User: These are the two sequences I'm starting from, a bacterial cyclophilin-like domain and a nanobody meant to bind it.
Target (cyclophilin-like domain): MIKDMQIDGTVLDVEWENNNTVKELKEELKQGEVTIQLSKYSDFEQVGELGKTYSSSDKRITAEAGDIMLYSGNKIVVFYGANTWEYTRIGKIKNLSKEEIKRLLSNSDVVLKIKME
Starting nanobody: QVQLQESGGGTVQPGGSLKLSCSAAPESGITIKAMGWFRQAPGQEREFVAGIRFRAVWTYYADSVKGRFTISRDNAMNAVYLQMNSVKAEDTAVYYCAAPTELGKILRAESYDYWGQGTQVTVSS

Computed backbone of the complex, before any changes:
């Protein structure tokens, strides 16, 4: 189980999707942990490379603030606004309001850390 | 081709610390995407110690070293380090750094195409 996801030291409580993408990510996280430099893209998302390609089942989805998506099989996207595109859902941030998420993600590029116990 | 050279080996007391370095000299047109540390004690098979991928920084550790060893890299140089803390007698081995041509299973020695000559670490009182 993914136990700890942080952005710039802020601990996120994430509701993870039940799909092959998340299953593969969890298997890798049993063996390692990851630090990803995210970059702001447009006015609604932070994007970073995962460093490998994961199984995806892309669908046209309207993402909202707090959504976490897989883009193009190899990029993780954390939303602080809305966009409609082809994504595979990874999860959703549950412990922050939309205003808190926008404050966290809209000002500068951030660092995402993911690990399991 | 990639030339790898380890340094920093030596003798250290149990509970002590030691830092290993591995420099990489890839030929033109070769980009190193990951590196690993392996070790081999006499009469034993080579075993995985720690690994790091460079694009999204993934780090991996053998269970026997988790919490005691830290792998890191120098972005300005093709170099990785293994900080060994709280060392135990069982850590005595020749330590090798390695790099793959293609990304594969980071914990598997078979995924690595280039190997250094090794540096001896001896934990003794």
């Amino acid at each position: 189980m993914i136990k700890d996801m942080q952005i710039d030291g802020t601990v996120l409580d994430v509701e993870w999707e039940n799909n092959n993408t998340v299953k593969e990510l969890k298997e890798e996280l049993k063996q390692g942990e990851v630090t990803i430099q995210l970059s702001k893209y447009s006015d609604f998302e932070q994007v970073g490379e995962l460093g490998k390609t994961y199984s995806s089942s892309d669908k046209r989805i309207t993402a909202e603030a707090g959504d976490i998506m897989l883009y193009s099989g190899n990029k993780i996207v954390v939303f602080y606004g809305a966009n409609t595109w082809e994504y595979t859902r990874i999860g959703k941030i549950k412990n922050l309001s939309k205003e808190e998420i926008k404050r966290l993600l809209s000002n500068s590029d951030v660092v995402l850390k993911i690990k399991m116990e | 081709q990639v030339q790898l050279q380890e340094s920093g080996g030596g003798t250290v007391q149990p509970g002590g610390s030691l830092k290993l370095s591995c420099s990489a000299a890839p030929e033109s047109g070769i980009t190193i995407k990951a590196m690993g540390w392996f070790r081999q004690a006499p009469g034993q098979e080579r075993e995985f110690v720690a690994g790091i991928r460079f694009r999204a920084v993934w780090t991996y550790y053998a269970d026997s070293v988790k919490g005691r060893f830290t792998i890191s890299r120098d972005n300005a140089m093709n170099a990785v380090y293994l900080q060994m803390n709280s060392v135990k007698a069982e850590d005595t081995a020749v330590y090798y750094c390695a790099a793959p041509t293609e990304l594969g299973k980071i914990l598997r020695a078979e995924s690595y195409d280039y190997w250094g000559q090794g540096t001896q670490v001896t934990v003794s009182s």
Where on the target does the nanobody sit?

Reply: Mostly on one edge, reached by the nanobody's CDR2. The target's part of the site is a helix (L25, E28, L29, Q31), the strand that follows it (G32 to I36), and a loop around L50, G51, K52 and Y54, with E49 just before it. In the starting model, V57 and T59 of the binder pair backbone to backbone with the target's T35 and E33, while W58 lies against L25, E28, L29, E33 and V34. The structures here are models, and the verdicts on each edit come from predicted interface scores, not from measured affinities. Residues are numbered straight along each chain, not by an antibody scheme.

User: Let's begin with Y60I, in CDR2. What does Y60 do, and what happens with isoleucine there?

Reply: Y60 hydrogen-bonds to the target's E28 and packs against E28, Q31 and G32. Y60I is predicted to impair binding severely, so the starting design remains the best design so far. The model finds no placement of this variant that it trusts, so there are no new contacts to read. Isoleucine is greasy but has no aromatic ring, and the loss of that ring, of the hydrogen bond, or of both may be the cause.

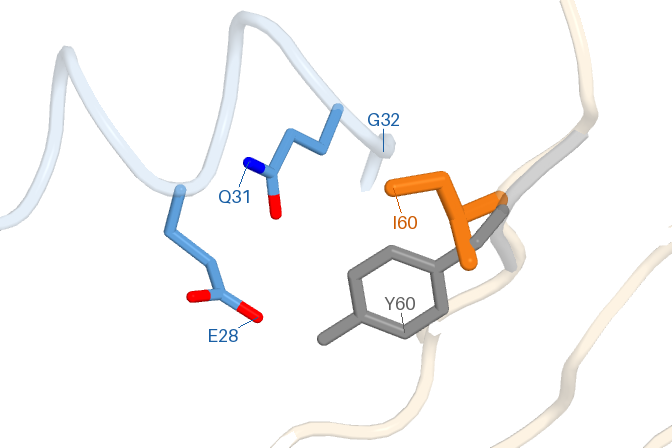
Y60I laid onto the earlier design's pose, with the old side chain gray, the new one orange and the target's E28, Q31 and G32 blue. Dashes in these pictures mark polar contacts in a single prediction; some don't hold up in repeat predictions, and the text doesn't count them.

User: And Y60F, which keeps the ring but drops the hydroxyl?

Reply: The starting point is the same: a hydrogen bond to E28, and packing on E28, Q31 and G32. This edit is predicted to improve binding, and F60 is carried forward. The phenylalanine still packs on all three target residues, though W58 loses its contact with E33. Set beside Y60I, this suggests that the aromatic ring matters more here than the hydrogen bond to E28.

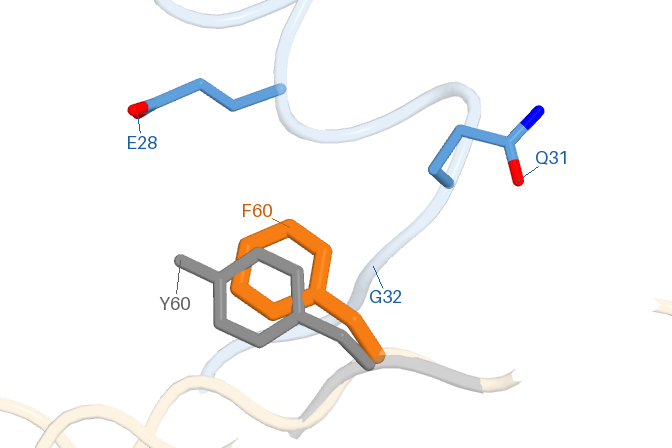
Y60F beside the target's E28, Q31 and G32.

User: With F60 in place, what about W58V?

Reply: W58 is the broadest contact in CDR2. It packs on L25, E28, L29 and V34 of the target, and its side chain hydrogen-bonds to the backbone of L50. By the model, W58V is far less likely to bind, and W58 stays. Again no reliable pose comes back. Valine is much smaller and has no ring, so it probably can't cover the surface that tryptophan covers, and it can't make the hydrogen bond.

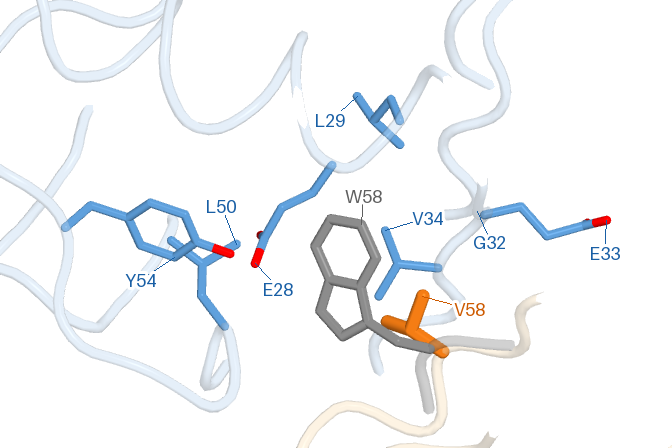
W58V laid onto the earlier design's pose, near the target's E28, L29, G32, E33, V34, L50 and Y54.

User: Next door is T59. What does T59L do?

Reply: T59 pairs with the target's E33 through backbone atoms alone; its side chain has no listed contact. The edit is superior by the score, and L59 joins F60 in the best design so far. The backbone pairing survives, the leucine side chain now packs on E33, and the binder's D63 gains a hydrogen bond to Q31. Leucine's larger, greasier side chain may simply bury more surface than threonine's.

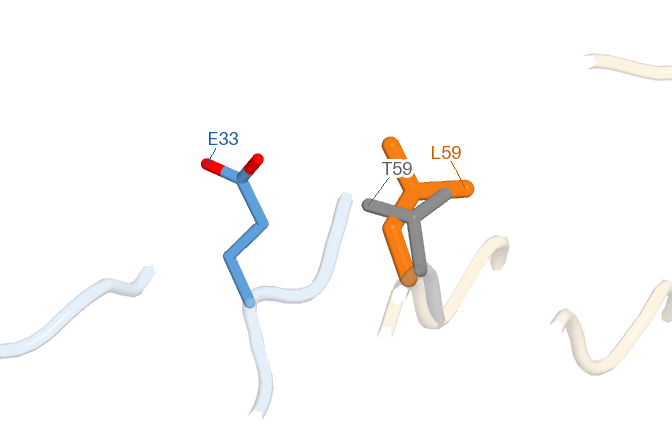
T59L beside the target's E33.

User: Moving to CDR3, how does L103F fare?

Reply: L103 packs on the target's K52, at the loop end of the site. Phenylalanine there is expected to hurt, plainly though not drastically, so L103 is kept. F103 packs on K52 just as leucine did, so the contacts don't explain the drop.

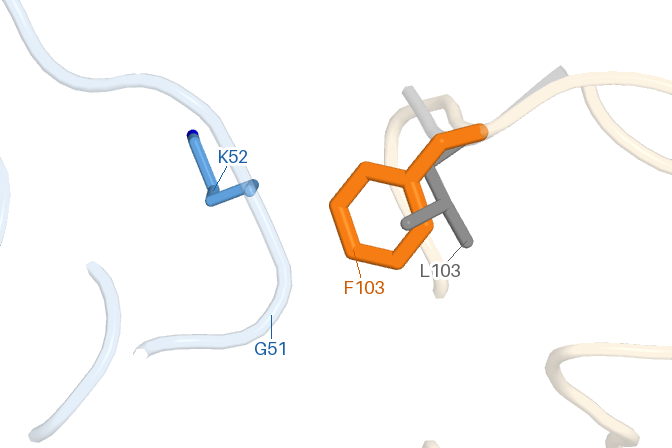
L103F near the target's G51 and K52.

User: Back in CDR2, V57 pairs with the strand. What about V57H?

Reply: V57 makes a backbone-to-backbone hydrogen bond with the target's T35, and its side chain has no listed contact. V57H is far inferior by the score, and V57 stays. Yet the model keeps the bond to T35, so the loss must come from something the contacts don't show.

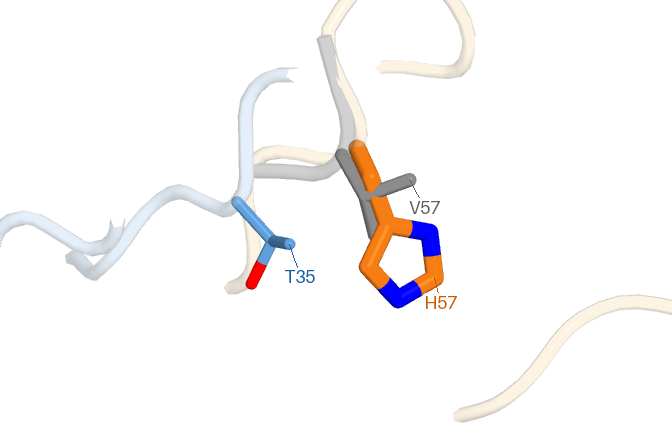
V57H beside the target's T35.

User: Then V57T at the same position, which is closer to valine in size?

Reply: The old residue's role is unchanged: a backbone pairing with T35. This time the model sees little difference either way, and the edit isn't carried forward. T57 keeps the pairing. Threonine is about as large as valine but more polar, so a modest gain in polarity seems tolerable here.

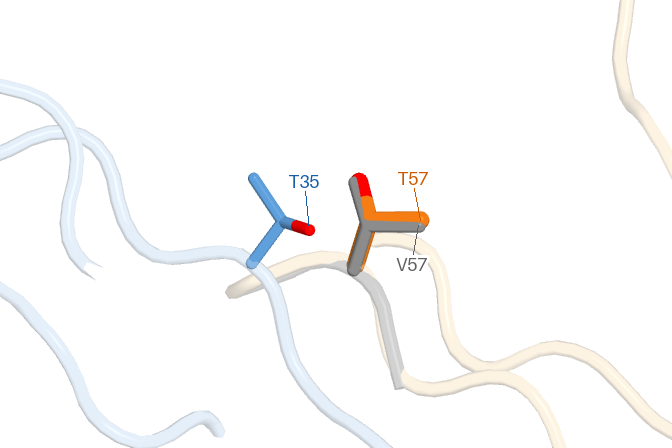
V57T beside the target's T35.

User: What about the charged residue R53, edited as R53H?

Reply: R53 forms a salt bridge with the target's E28 and also packs on K52, although that puts two positive charges near each other. The edit is predicted to impair binding badly, so R53 remains. The model offers no dependable pose for H53. Histidine is shorter than arginine and mostly uncharged at neutral pH, so it is probably a poor stand-in as a partner for E28.

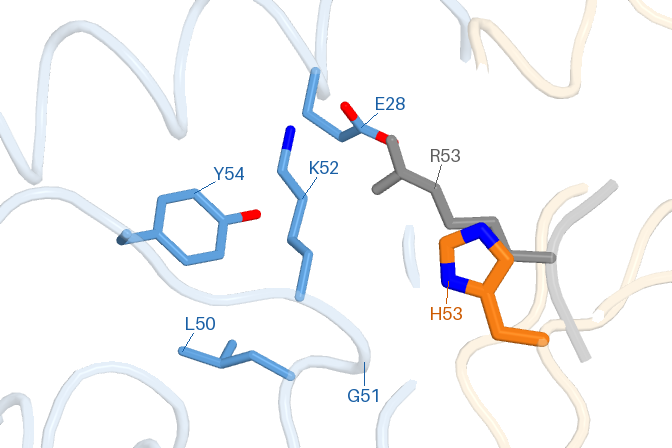
R53H near the target's E28, L50, G51, K52 and Y54.

User: A56 is small. Does A56L fill more space usefully?

Reply: A56 packs on I36 and L50 of the target. The larger side chain is expected to hurt a great deal, and alanine stays. No trustworthy pose results, so the cause can't be seen directly. The likeliest reading is that leucine is too bulky for this spot, even though its neighbors on the target are greasy.

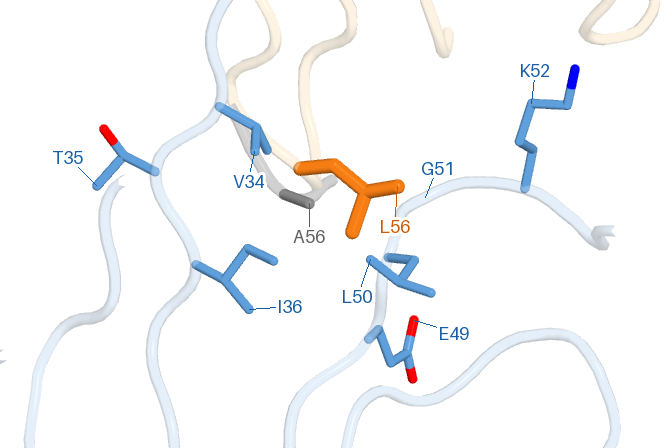
A56L laid onto the earlier design's pose, near the target's V34, T35, I36, E49, L50, G51 and K52.

User: R55 sits between those two positions. What about R55V?

Reply: R55 makes only glancing contact with the target's E49, L50 and G51. With valine, the design is more likely to bind, by the model, so V55 is carried forward alongside F60 and L59. V55 packs on G51, and W58 now reaches G32 and E33. There are losses too: W58's hydrogen bond to the L50 backbone, F60's packing on E28, and a backbone pairing between the binder's Y61 and Q31. With contacts moving both ways, the safest inference is that a small greasy residue suits this spot better than a long charged one that was doing little.

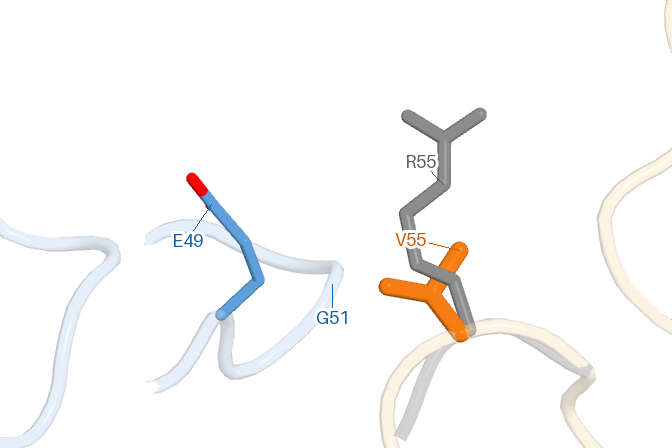
R55V beside the target's E49 and G51.

User: With V55 in the design, how about a large aromatic at 57, V57Y?

Reply: V57 still pairs with T35 through its backbone. The verdict is roughly level, so valine is kept. Y57 holds the pairing and adds packing on T35, while F60 regains E28 and Y61 regains its backbone bond with Q31. None of this moves the prediction noticeably. It also means that size alone is unlikely to be what counted against histidine, though that edit was judged before V55 was present.

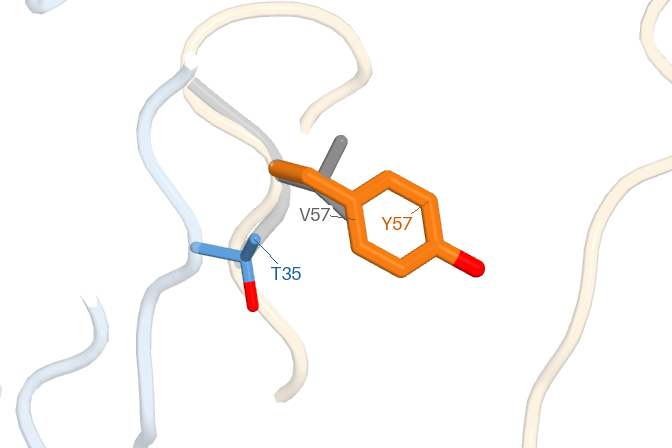
V57Y beside the target's T35.

User: And A56Q, a longer but polar side chain?

Reply: In the best design so far, A56 packs on L50. A56Q is predicted to impair binding strongly and is left out. On paper it gains a lot: Q56 packs on V34, I36, E49, L50 and G51, and its side chain hydrogen-bonds to the backbone of E49. But V57 loses its backbone pairing with T35, and W58 lets go of G32 and E33. As with leucine, the extra bulk probably costs more than it brings.

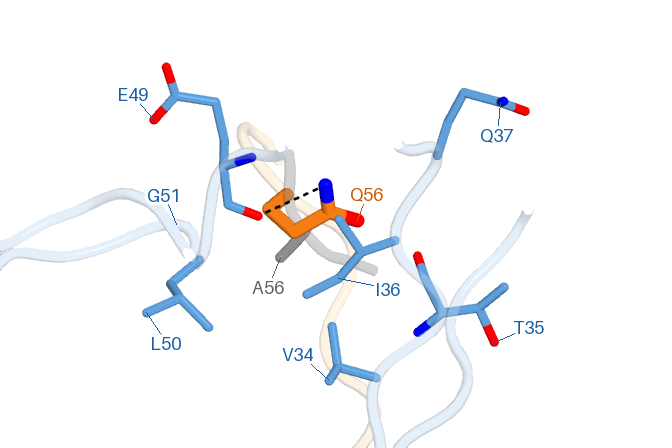
A56Q near the target's V34, T35, I36, Q37, E49, L50 and G51.

User: In CDR3 again, what does L107N change?

Reply: L107 packs on the target's Q31. Swapping in asparagine makes next to no difference to the prediction, and leucine stays. N107 hydrogen-bonds to Q31 instead of packing on it. One modest contact seems to replace another, which is plausible beside a polar residue like glutamine.

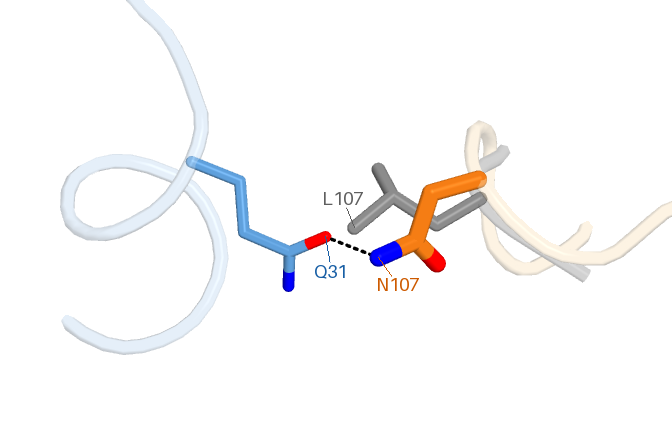
L107N beside the target's Q31.

User: Leucine came in at 59 earlier. Would an aromatic do better, as in L59Y?

Reply: L59 pairs with E33 through its backbone. Tyrosine is inferior by the score, so L59 is retained. The pairing with E33 persists, and F60 and Y61 even regain contacts with E28 and Q31. The contacts therefore give no reason for the decline.

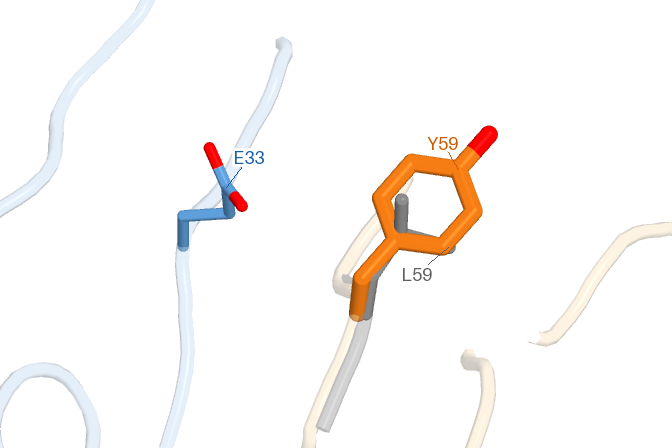
L59Y beside the target's E33.

User: And W58F, which keeps a ring but a smaller one?

Reply: W58 packs on L25, E28, L29, G32, E33 and V34. The change is expected to hurt, though less than valine did, and tryptophan stays. F58 still covers E28, L29, E33 and V34 but loses L25 and G32. R53 picks up contacts with K52 and Y54, and F60 with E28, without making up the difference. The smaller ring probably covers too little.

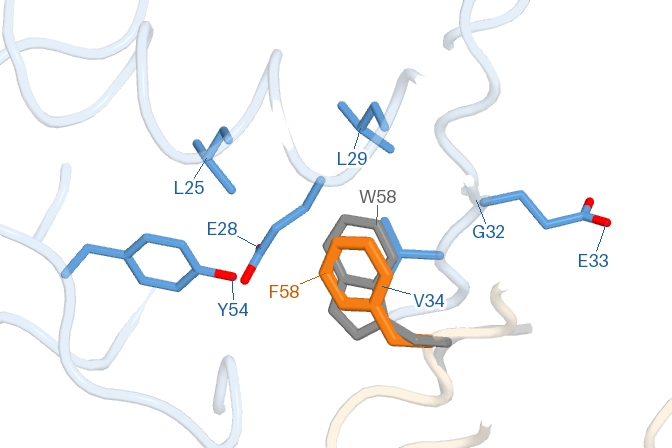
W58F near the target's L25, E28, L29, G32, E33, V34 and Y54.

User: So which design comes out on top, and what does this target seem to want?

Reply: The overall best carries Y60F, T59L and R55V, and is predicted to bind far better than the starting nanobody.
Final nanobody: QVQLQESGGGTVQPGGSLKLSCSAAPESGITIKAMGWFRQAPGQEREFVAGIRFVAVWLFYADSVKGRFTISRDNAMNAVYLQMNSVKAEDTAVYYCAAPTELGKILRAESYDYWGQGTQVTVSS

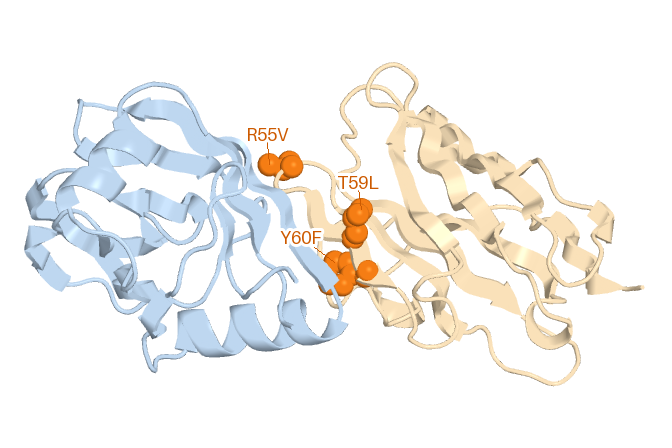
The whole final complex, target pale blue and binder pale orange, with the side chains at 55, 59 and 60 as orange spheres.

User: How would you sum up the lessons?

Reply: The predictions favor a CDR2 that lies along the target's strand and helix. Position 58 wants a large aromatic: tryptophan over L25, E28, L29 and V34 beats phenylalanine, and valine does much worse. Position 60 wants a ring too, but without the hydroxyl, against Q31 and G32. Position 53 favors arginine, whose positive charge meets E28; histidine was the only alternative tried.

Position 56, against L50, should stay small, since both leucine and glutamine fare very badly, the latter despite its added contacts. At 55, valine is preferred to arginine. At 59, leucine is preferred to both threonine and tyrosine, for reasons the contacts only partly show. Position 57 pairs with T35 through its backbone and accepts valine, threonine or tyrosine, but histidine is best avoided there. In CDR3, leucine at 103 is favored over phenylalanine near K52, while 107 takes leucine or asparagine beside Q31.

The broader caution is that more contacts don't guarantee a better prediction. Whether any of these designs really binds is still unknown.